# Substitutions in a minibinder against a response regulatory domain

The target is a response regulatory domain-containing protein from Acidobacteriota.

Target sequence: MKPLNVVIAQRECKTAETLARDLQNHFKMIAVARDLEEMRRTVPKHRADVAIIDLEAASLIEVDQLRREYPELTIVCTHRLADEGMWQAALSSGAQDCCHPSDVRSIVLAASRTQVMSRTTAA

Starting binder: SSEYLRRMYERLMRQFEILQREFNEFQRRNPGDDSEEAREIAEWFIERLNRLRERMISLLELMRRLAQ

The predicted pose of the binder on its target:
């Protein structure tokens, strides 16, 4: 698995802290932003590969804007009610997935989906 | 409006094409890899592609009904 720099923006501080703790052993670096404005500064500062954005903290318009600004940034959205409609809307805005914030496995898969999975040297 | 729905459909088509290309690339980079990790990632791609397809079909049906 390739080391990735991650920035998290969640509406509630406790959710952000819990998510950062749960992701700690999966990623090289995790930074927490209080809101989307701070995230925009944090992305270039830490050379972020992934942004995990709570849709209760940011609108889908703001997600679309961030995706346009950083085309190489992987965006994973979170929401407590990550239903089918919200999922489709998030993808339409440029996110790679929309997951419940406690669904660590889905978040990790979405964030690292493009990694080369070969663990042995190819000839 | 009809124009809004068409733009939504086009965005979903674009996302489907992107995800399909990423899945094709994953398969190309990992030929014959049947590890649990590779299967999990493949299933992740397949599930998302199917959900996009279903969403696009539902949107087309809505546009058809509104045209009547």
């Amino acid at each position: 698995m390739k080391p990735l720099n991650v920035v998290i923006a969640q509406r509630e501080c406790k959710t952000a802290e819990t998510l950062a703790r749960d992701l700690q052993n999966h990623f090289k670096m995790i930074a927490v932003a209080r809101d989307l404005e701070e995230m925009r500064r944090t992305v270039p500062k830490h050379r972020a590969d992934v942004a995990i954005i709570d849709l209760e903290a940011a609108s889908l318009i703001e997600v679309d804007q961030l995706r346009r600004e950083y085309p190489e940034l992987t965006i994973v959205c979170t929401h407590r009610l990550a239903d089918e409609g919200m999922w489709q809307a998030a993808l339409s805005s440029g996110a790679q997935d929309c997951c419940h914030p406690s669904d660590v496995r889905s978040i990790v898969l979405a964030a690292s989906r493009t990694q080369v999975m070969s663990r042995t040297t190819a000839a | 409006s009809s124009e809004y729905l068409r733009r939504m459909y086009e965005r979903l088509m674009r996302q489907f094409e992107i995800l399909q290309r990423e899945f094709n690339e994953f398969q190309r980079r990992n030929p014959g890899d049947d590890s649990e990790e590779a299967r999990e990632i493949a299933e992740w791609f397949i599930e998302r592609l199917n959900r996009l397809r279903e969403r696009m079909i539902s949107l087309l049906e809505l546009m058809r009904r509104l045209a009547q």

All structures and binding outcomes here are computed, not measured.

## 1. R11M/Q15K/R48M

The first mutant alters R11 and Q15 in binder helix 1 and R48 in helix 2. The starting design, our first baseline, has no reliable pose from which to read contacts. Against the target, R11M/Q15K/R48M makes for an essentially unchanged binder in the prediction. Its placement is also uncertain, and the baseline stays.

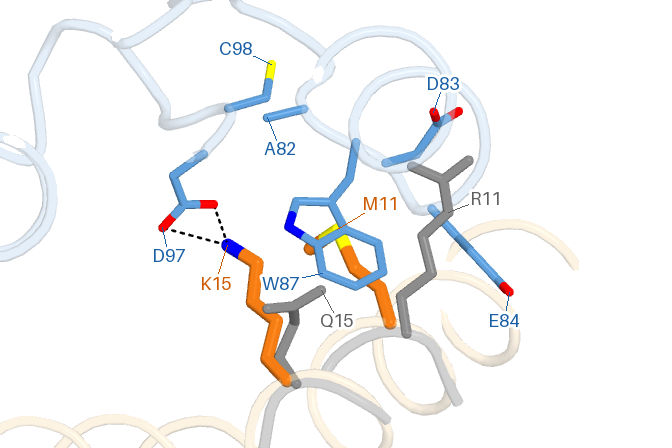
R11M and Q15K near target E84, W87 and D97, with the old binder laid onto the new pose, old side chains gray, new ones orange and target residues blue. Dashes in these pictures mark polar contacts in a single prediction; the text counts only contacts that most of the models share.

## 2. F45W

F45, in helix 2, has no assignable partner yet. When F45W is introduced, predicted binding is weakened. With neither design convincingly docked, contacts cannot say why.

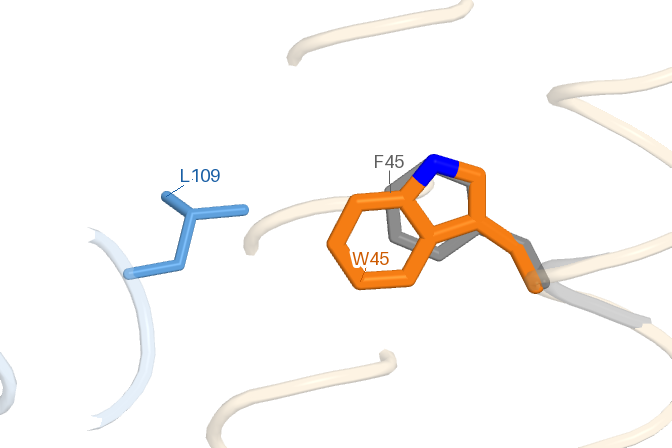
F45W near target L109, with the old binder laid onto the new pose.

## 3. W44Y

The contacts of neighboring W44 are likewise unknown. Relative to the baseline, W44Y makes the predicted interaction much stronger, and it is carried forward. A credible pose appears, with Y44 hydrogen bonding to target D97 and resting against L109, A110 and R113. Tyrosine probably suits this spot by offering a compact ring for packing and a hydroxyl for the carboxylate.

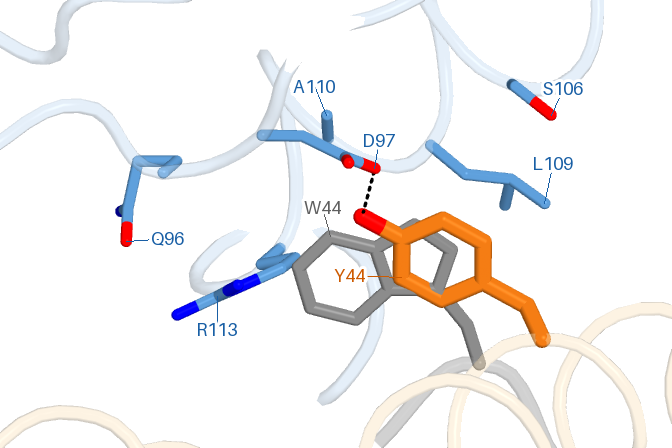
W44Y with target D97, L109, A110 and R113.

## 4. R29Y/R51H/R55Q

Binder R29, in helix 1, lies against target M117 and hydrogen bonds to its backbone. In helix 2, R51 forms a salt bridge with target E84 and touches W87, while R55 hydrogen bonds to target Q88. Together the substitutions make for a worse predicted binder. H51 and Q55 both hydrogen bond to target E84, but the salt bridge is gone and Y29 only grazes the target. Any of the three arginines may be missed.

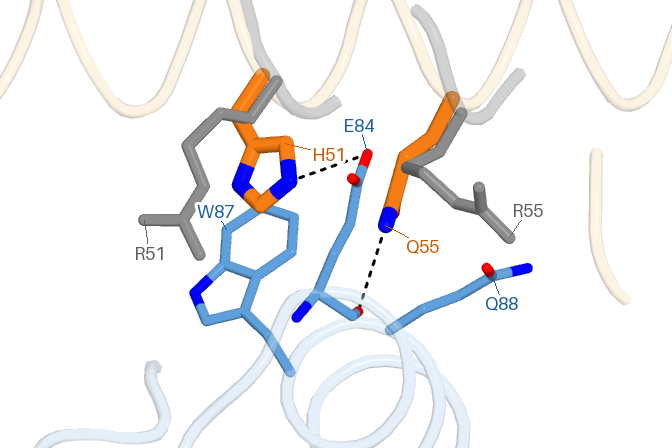
R51H and R55Q with target E84, W87 and Q88.

## 5. R11M

Binder R11 touches target S92 and hydrogen bonds to its backbone, but also sits near target R68. With R11M introduced alone, predicted binding is greatly improved, giving a new baseline. M11 nestles against target L91 and S92, and relief of the repulsion between two arginines is a likely reason for the gain. Mutant 1 included this substitution without benefit, though with other changes and before there was a reliable pose.

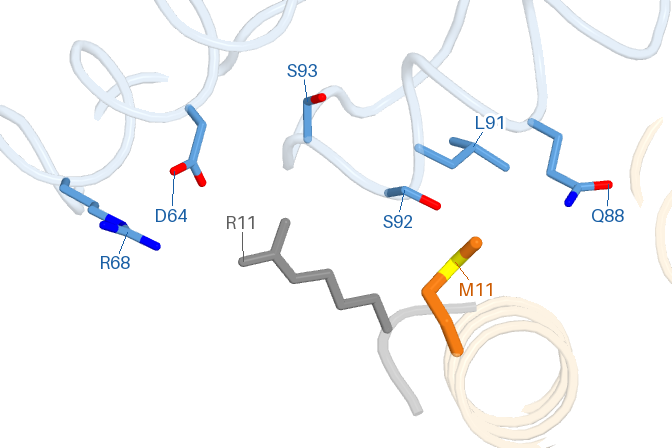
R11M with target R68, L91 and S92.

## 6. L19K/F26V/E37Q

In helix 1, L19 leans on target R113 and F26 brushes target V116, M117 and R119. E37, in helix 2, forms a salt bridge with target R119. This mutant makes the modelled interaction much weaker. K19 reaches the backbone of target Q96 and V26 meets target V116 and M117, but Q37 loses the bridge, and target R113 loses its packing with positions 19 and 44. Those losses may outweigh the gains.

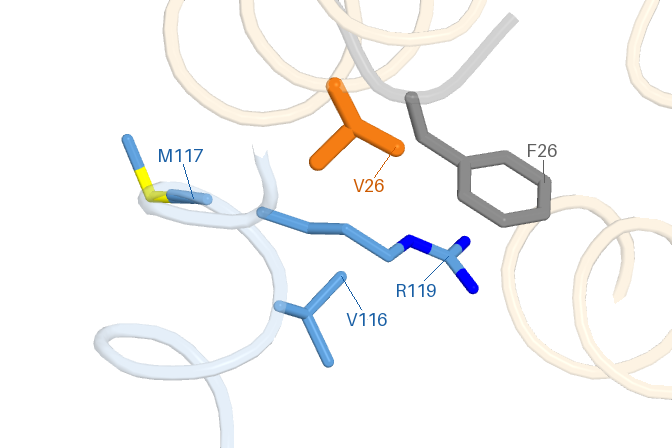
F26V with target V116, M117 and R119.

## 7. E22D

E22, in helix 1, forms a salt bridge with target R113 and lies along both R113 and M117. E22D makes for a worse binder in the model. Aspartate keeps the bridge but no longer packs against target R113, and neither does binder Y44. Glutamate's extra methylene seems to matter even when charge is preserved.

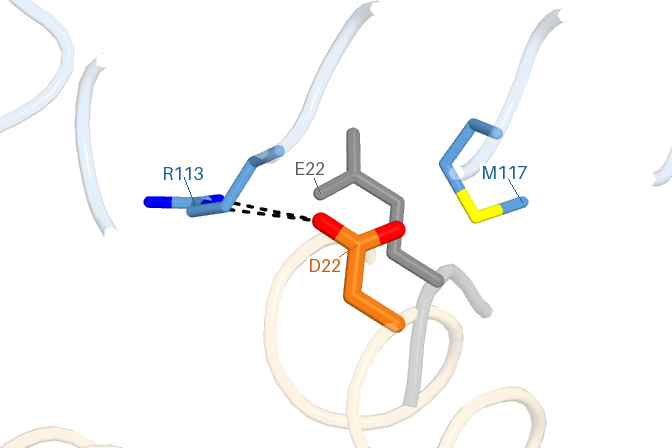
E22D with target R113 and M117.

## 8. N30W

N30, in the binder's loop, skims target M117 and R119. When N30W is introduced, predicted binding is essentially unchanged, so it is not kept. W30 settles on target R119 while binder F45 loses target V116, perhaps an even trade.

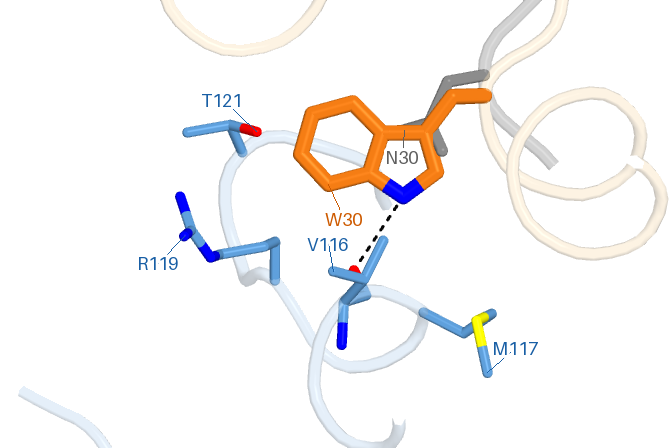
N30W with target V116, M117 and R119.

## 9. L52I

L52, in helix 2, rests on target W87. Relative to the baseline, L52I makes the predicted interaction neither stronger nor weaker. Isoleucine meets the same ring, which apparently accepts either branched hydrophobic shape. Leucine stays.

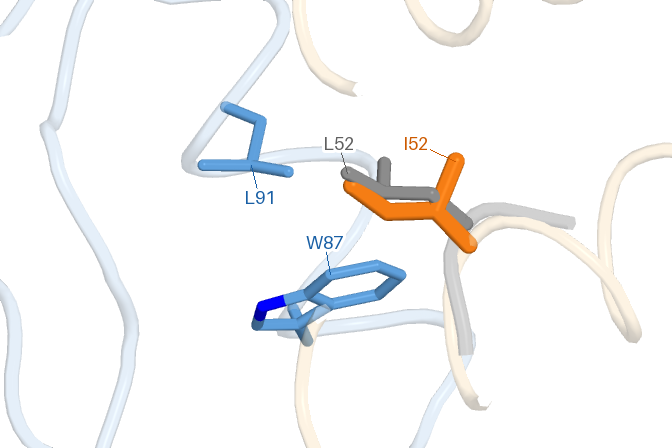
L52I with target W87 and L91.

## 10. L19Y/R29K/E37K

Binder L19 touches target R113, R29 now only brushes target M117 and S118, and E37 pairs with target R119. These substitutions make for a worse predicted binder. Y19 keeps the packing and adds hydrogen bonds to target R113 and the Q96 backbone. K29 remains marginal, and K37 has no lasting contact. Reversing the charge at 37 is a plausible cost, although it is not tested alone.

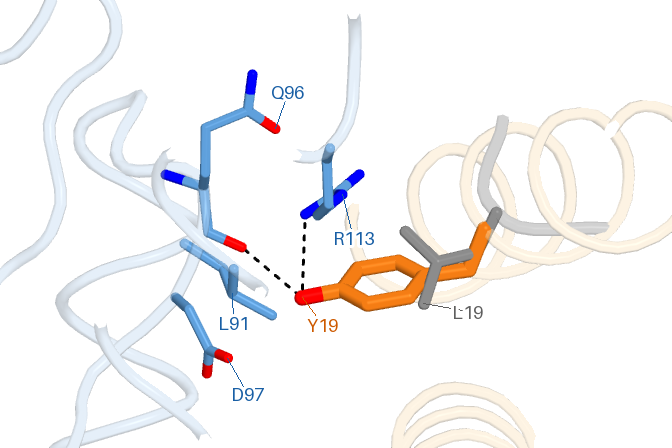
L19Y with target Q96 and R113.

## 11. Y44W

Binder Y44 hydrogen bonds to target D97 and packs against S106, L109, A110 and R113. When tryptophan is restored, predicted binding is sharply weakened. W44 also bonds to target D97, so that bond alone cannot explain the preference for tyrosine. Contact with target S106 disappears, as does packing by binder L19, E37 and F45, suggesting that the larger ring unsettles the surrounding fit.

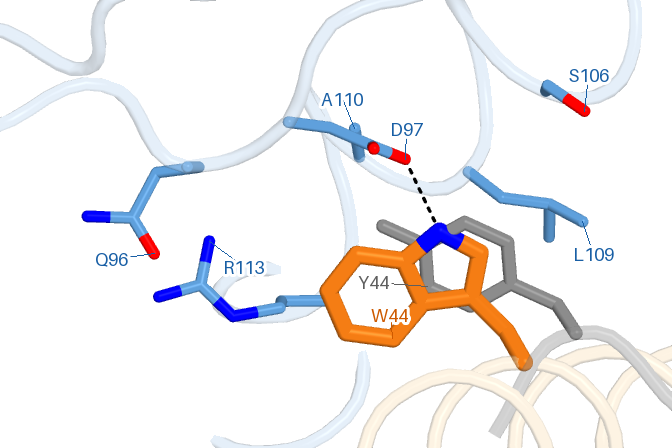
Y44W with target D97, S106, L109, A110 and R113.

## 12. F26Y/E36L/I41M

Binder F26 lightly touches target V116, M117 and R119. In helix 2, E36 has no steady partner and I41 contacts target V116. The mutant makes the predicted interaction stronger and becomes the baseline. Y26 packs against target V116, M41 reaches target L109, and L36 remains unengaged. Binder E37 switches its salt bridge from target R119 to K2. Better nonpolar packing may help, but no single substitution can be credited.

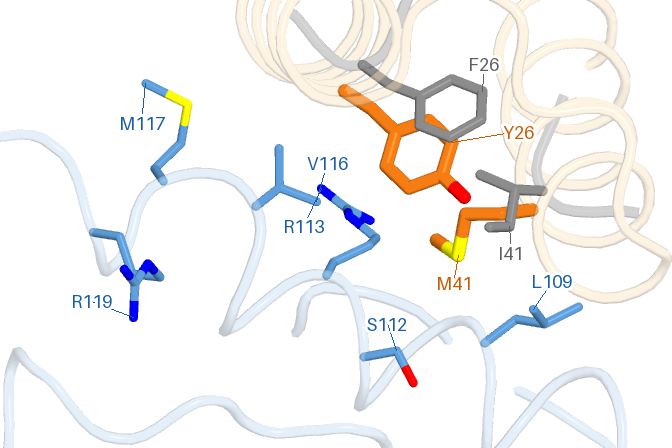
F26Y and I41M with target L109, R113 and V116.

## 13. S2L/E40A/R65E

Binder S2 and R65, near the chain ends, have no regular target contact, whereas E40 in helix 2 forms a salt bridge with target R105. The three substitutions make for a worse computed binder. L2 and E65 stay clear of the target and A40 hardly reaches it, leaving the lost bridge as the likeliest cause.

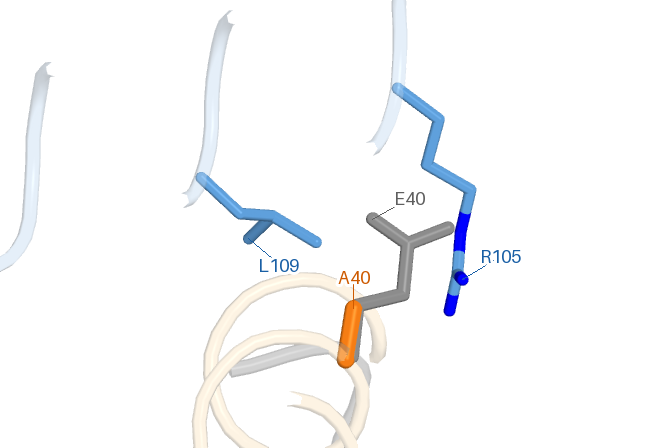
E40A with target R105 and L109.

## 14. Q15L

Binder Q15 just grazes target L91. When Q15L is introduced, predicted binding is greatly weakened. L15 does pack against target L91, but binder M11 loses that contact, and M8 and L19 lose packing on target Q88 and R113, respectively. In this setting, leucine may gain its contact at its neighbors' expense.

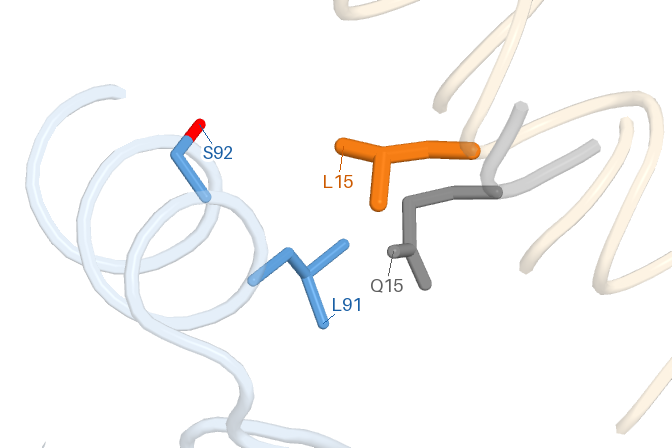
Q15L with target L91 and S92.

## 15. M11D/L12A/E40A

Binder M11 covers target L91 and S92, L12 lies against target Q88, and E40 pairs with target R105. Relative to the baseline, this mutant makes the predicted interaction far weaker. The pose shifts, and none of the new residues holds a steady contact. Removing contacts from both helices at once is probably too much, though the individual costs are unknown.

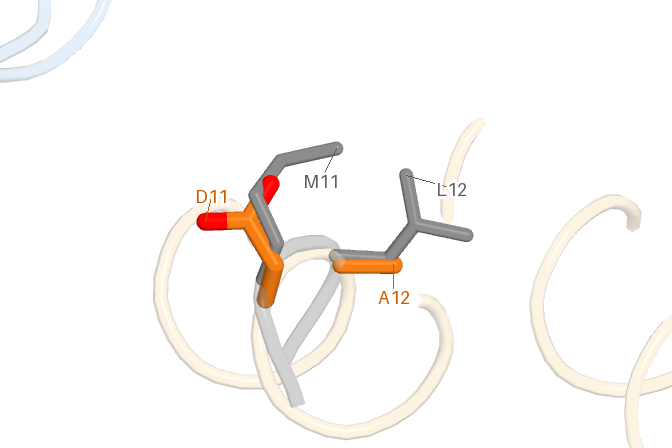
M11D and L12A, with the old binder laid onto the new pose and no target residue close enough to draw.

## 16. M8N/E22Y/R55Q

M8, in helix 1, touches target Q88 and S92. Binder E22 bridges to target R113 and contacts V116 and M117, while R55 hydrogen bonds to target Q88. The substitutions make for a much worse predicted binder. No trustworthy pose remains, so we can only suspect the combined loss of these anchors.

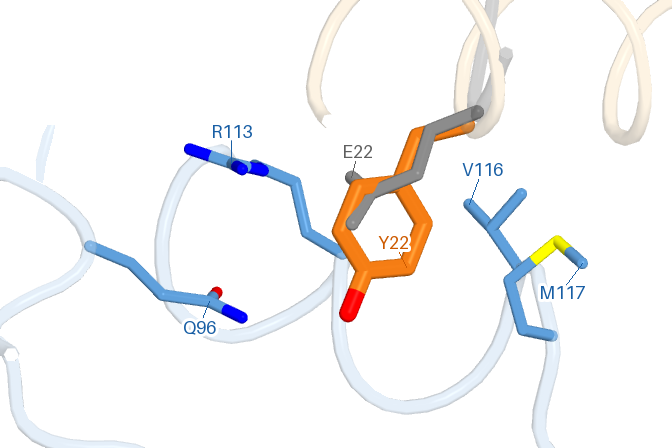
E22Y near target R113, V116 and M117, with the mutant laid onto the baseline's pose.

## 17. M11D/Q15L/R48L

Binder M11 packs against target L91 and S92, Q15 brushes target L91, and R48 forms a salt bridge with target D97. When all three are replaced, predicted binding is improved, and this becomes the baseline. In a shifted pose, D11 hydrogen bonds to target Q88 and S92, L15 takes over target L91, and L48 makes only glancing contacts.

Both M11D and Q15L appeared in weaker mutants. Perhaps L15 fits once methionine no longer competes for target L91, while D11, like M11, avoids a positive charge near target R68. The role of R48L cannot be separated out.

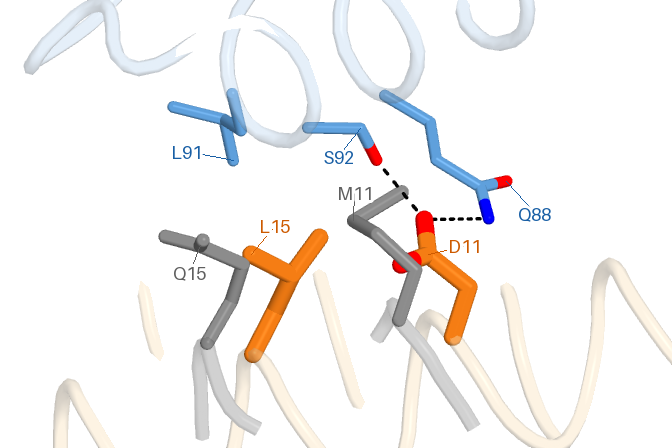
M11D and Q15L with target Q88, L91 and S92.

## 18. R29M

Binder R29 now makes only faint contact with target T114. Relative to the baseline, R29M makes the predicted interaction neither stronger nor weaker. M29 finds no steady partner, suggesting that this position contributes little in this pose. The baseline stays.

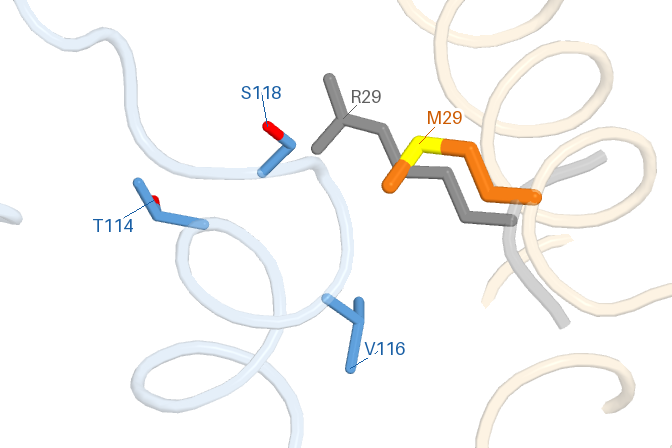
R29M with target T114, V116 and S118.

## What the target wants

The best design is mutant 17, which carries R11D/Q15L/F26Y/E36L/I41M/W44Y/R48L. It has a confidently modelled interface and is predicted to bind far better than the start.

Final binder: SSEYLRRMYEDLMRLFEILQREFNEYQRRNPGDDSLEAREMAEYFIELLNRLRERMISLLELMRRLAQ

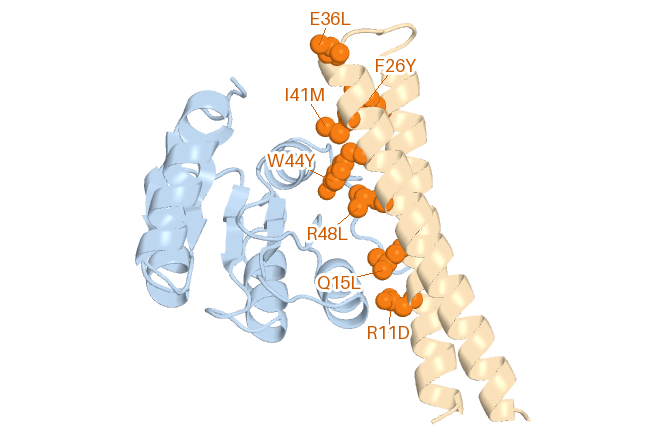
The final complex, with the target pale blue, the binder pale orange and side chains that differ from the start as orange spheres.

The predictions favor tyrosine at binder position 44, bonding to target D97 and packing against S106, L109 and A110. Beside it, nonpolar binder M41 and F45 cover the target surface around L109, S112 and R113.

Along the target helix from E84 to S92, the favored arrangement puts leucine or isoleucine at binder 52 against W87, and binder L12 against Q88. Binder D11 and L15 supply hydrogen bonds and packing there when introduced together with L48. Charges are complementary: binder E22 meets target R113, E37 meets K2, E40 and E47 meet R105, and R51 meets E84, with binder R55 hydrogen bonding to target Q88.

The predictions argue against tryptophan at binder 44, arginine at 11, the shorter aspartate at 22, and leucine at 15 as a lone substitution beside M11. More tentatively, since the evidence comes from combined substitutions, they discourage giving up the acids at 37 and 40 or the arginines at 51 and 55.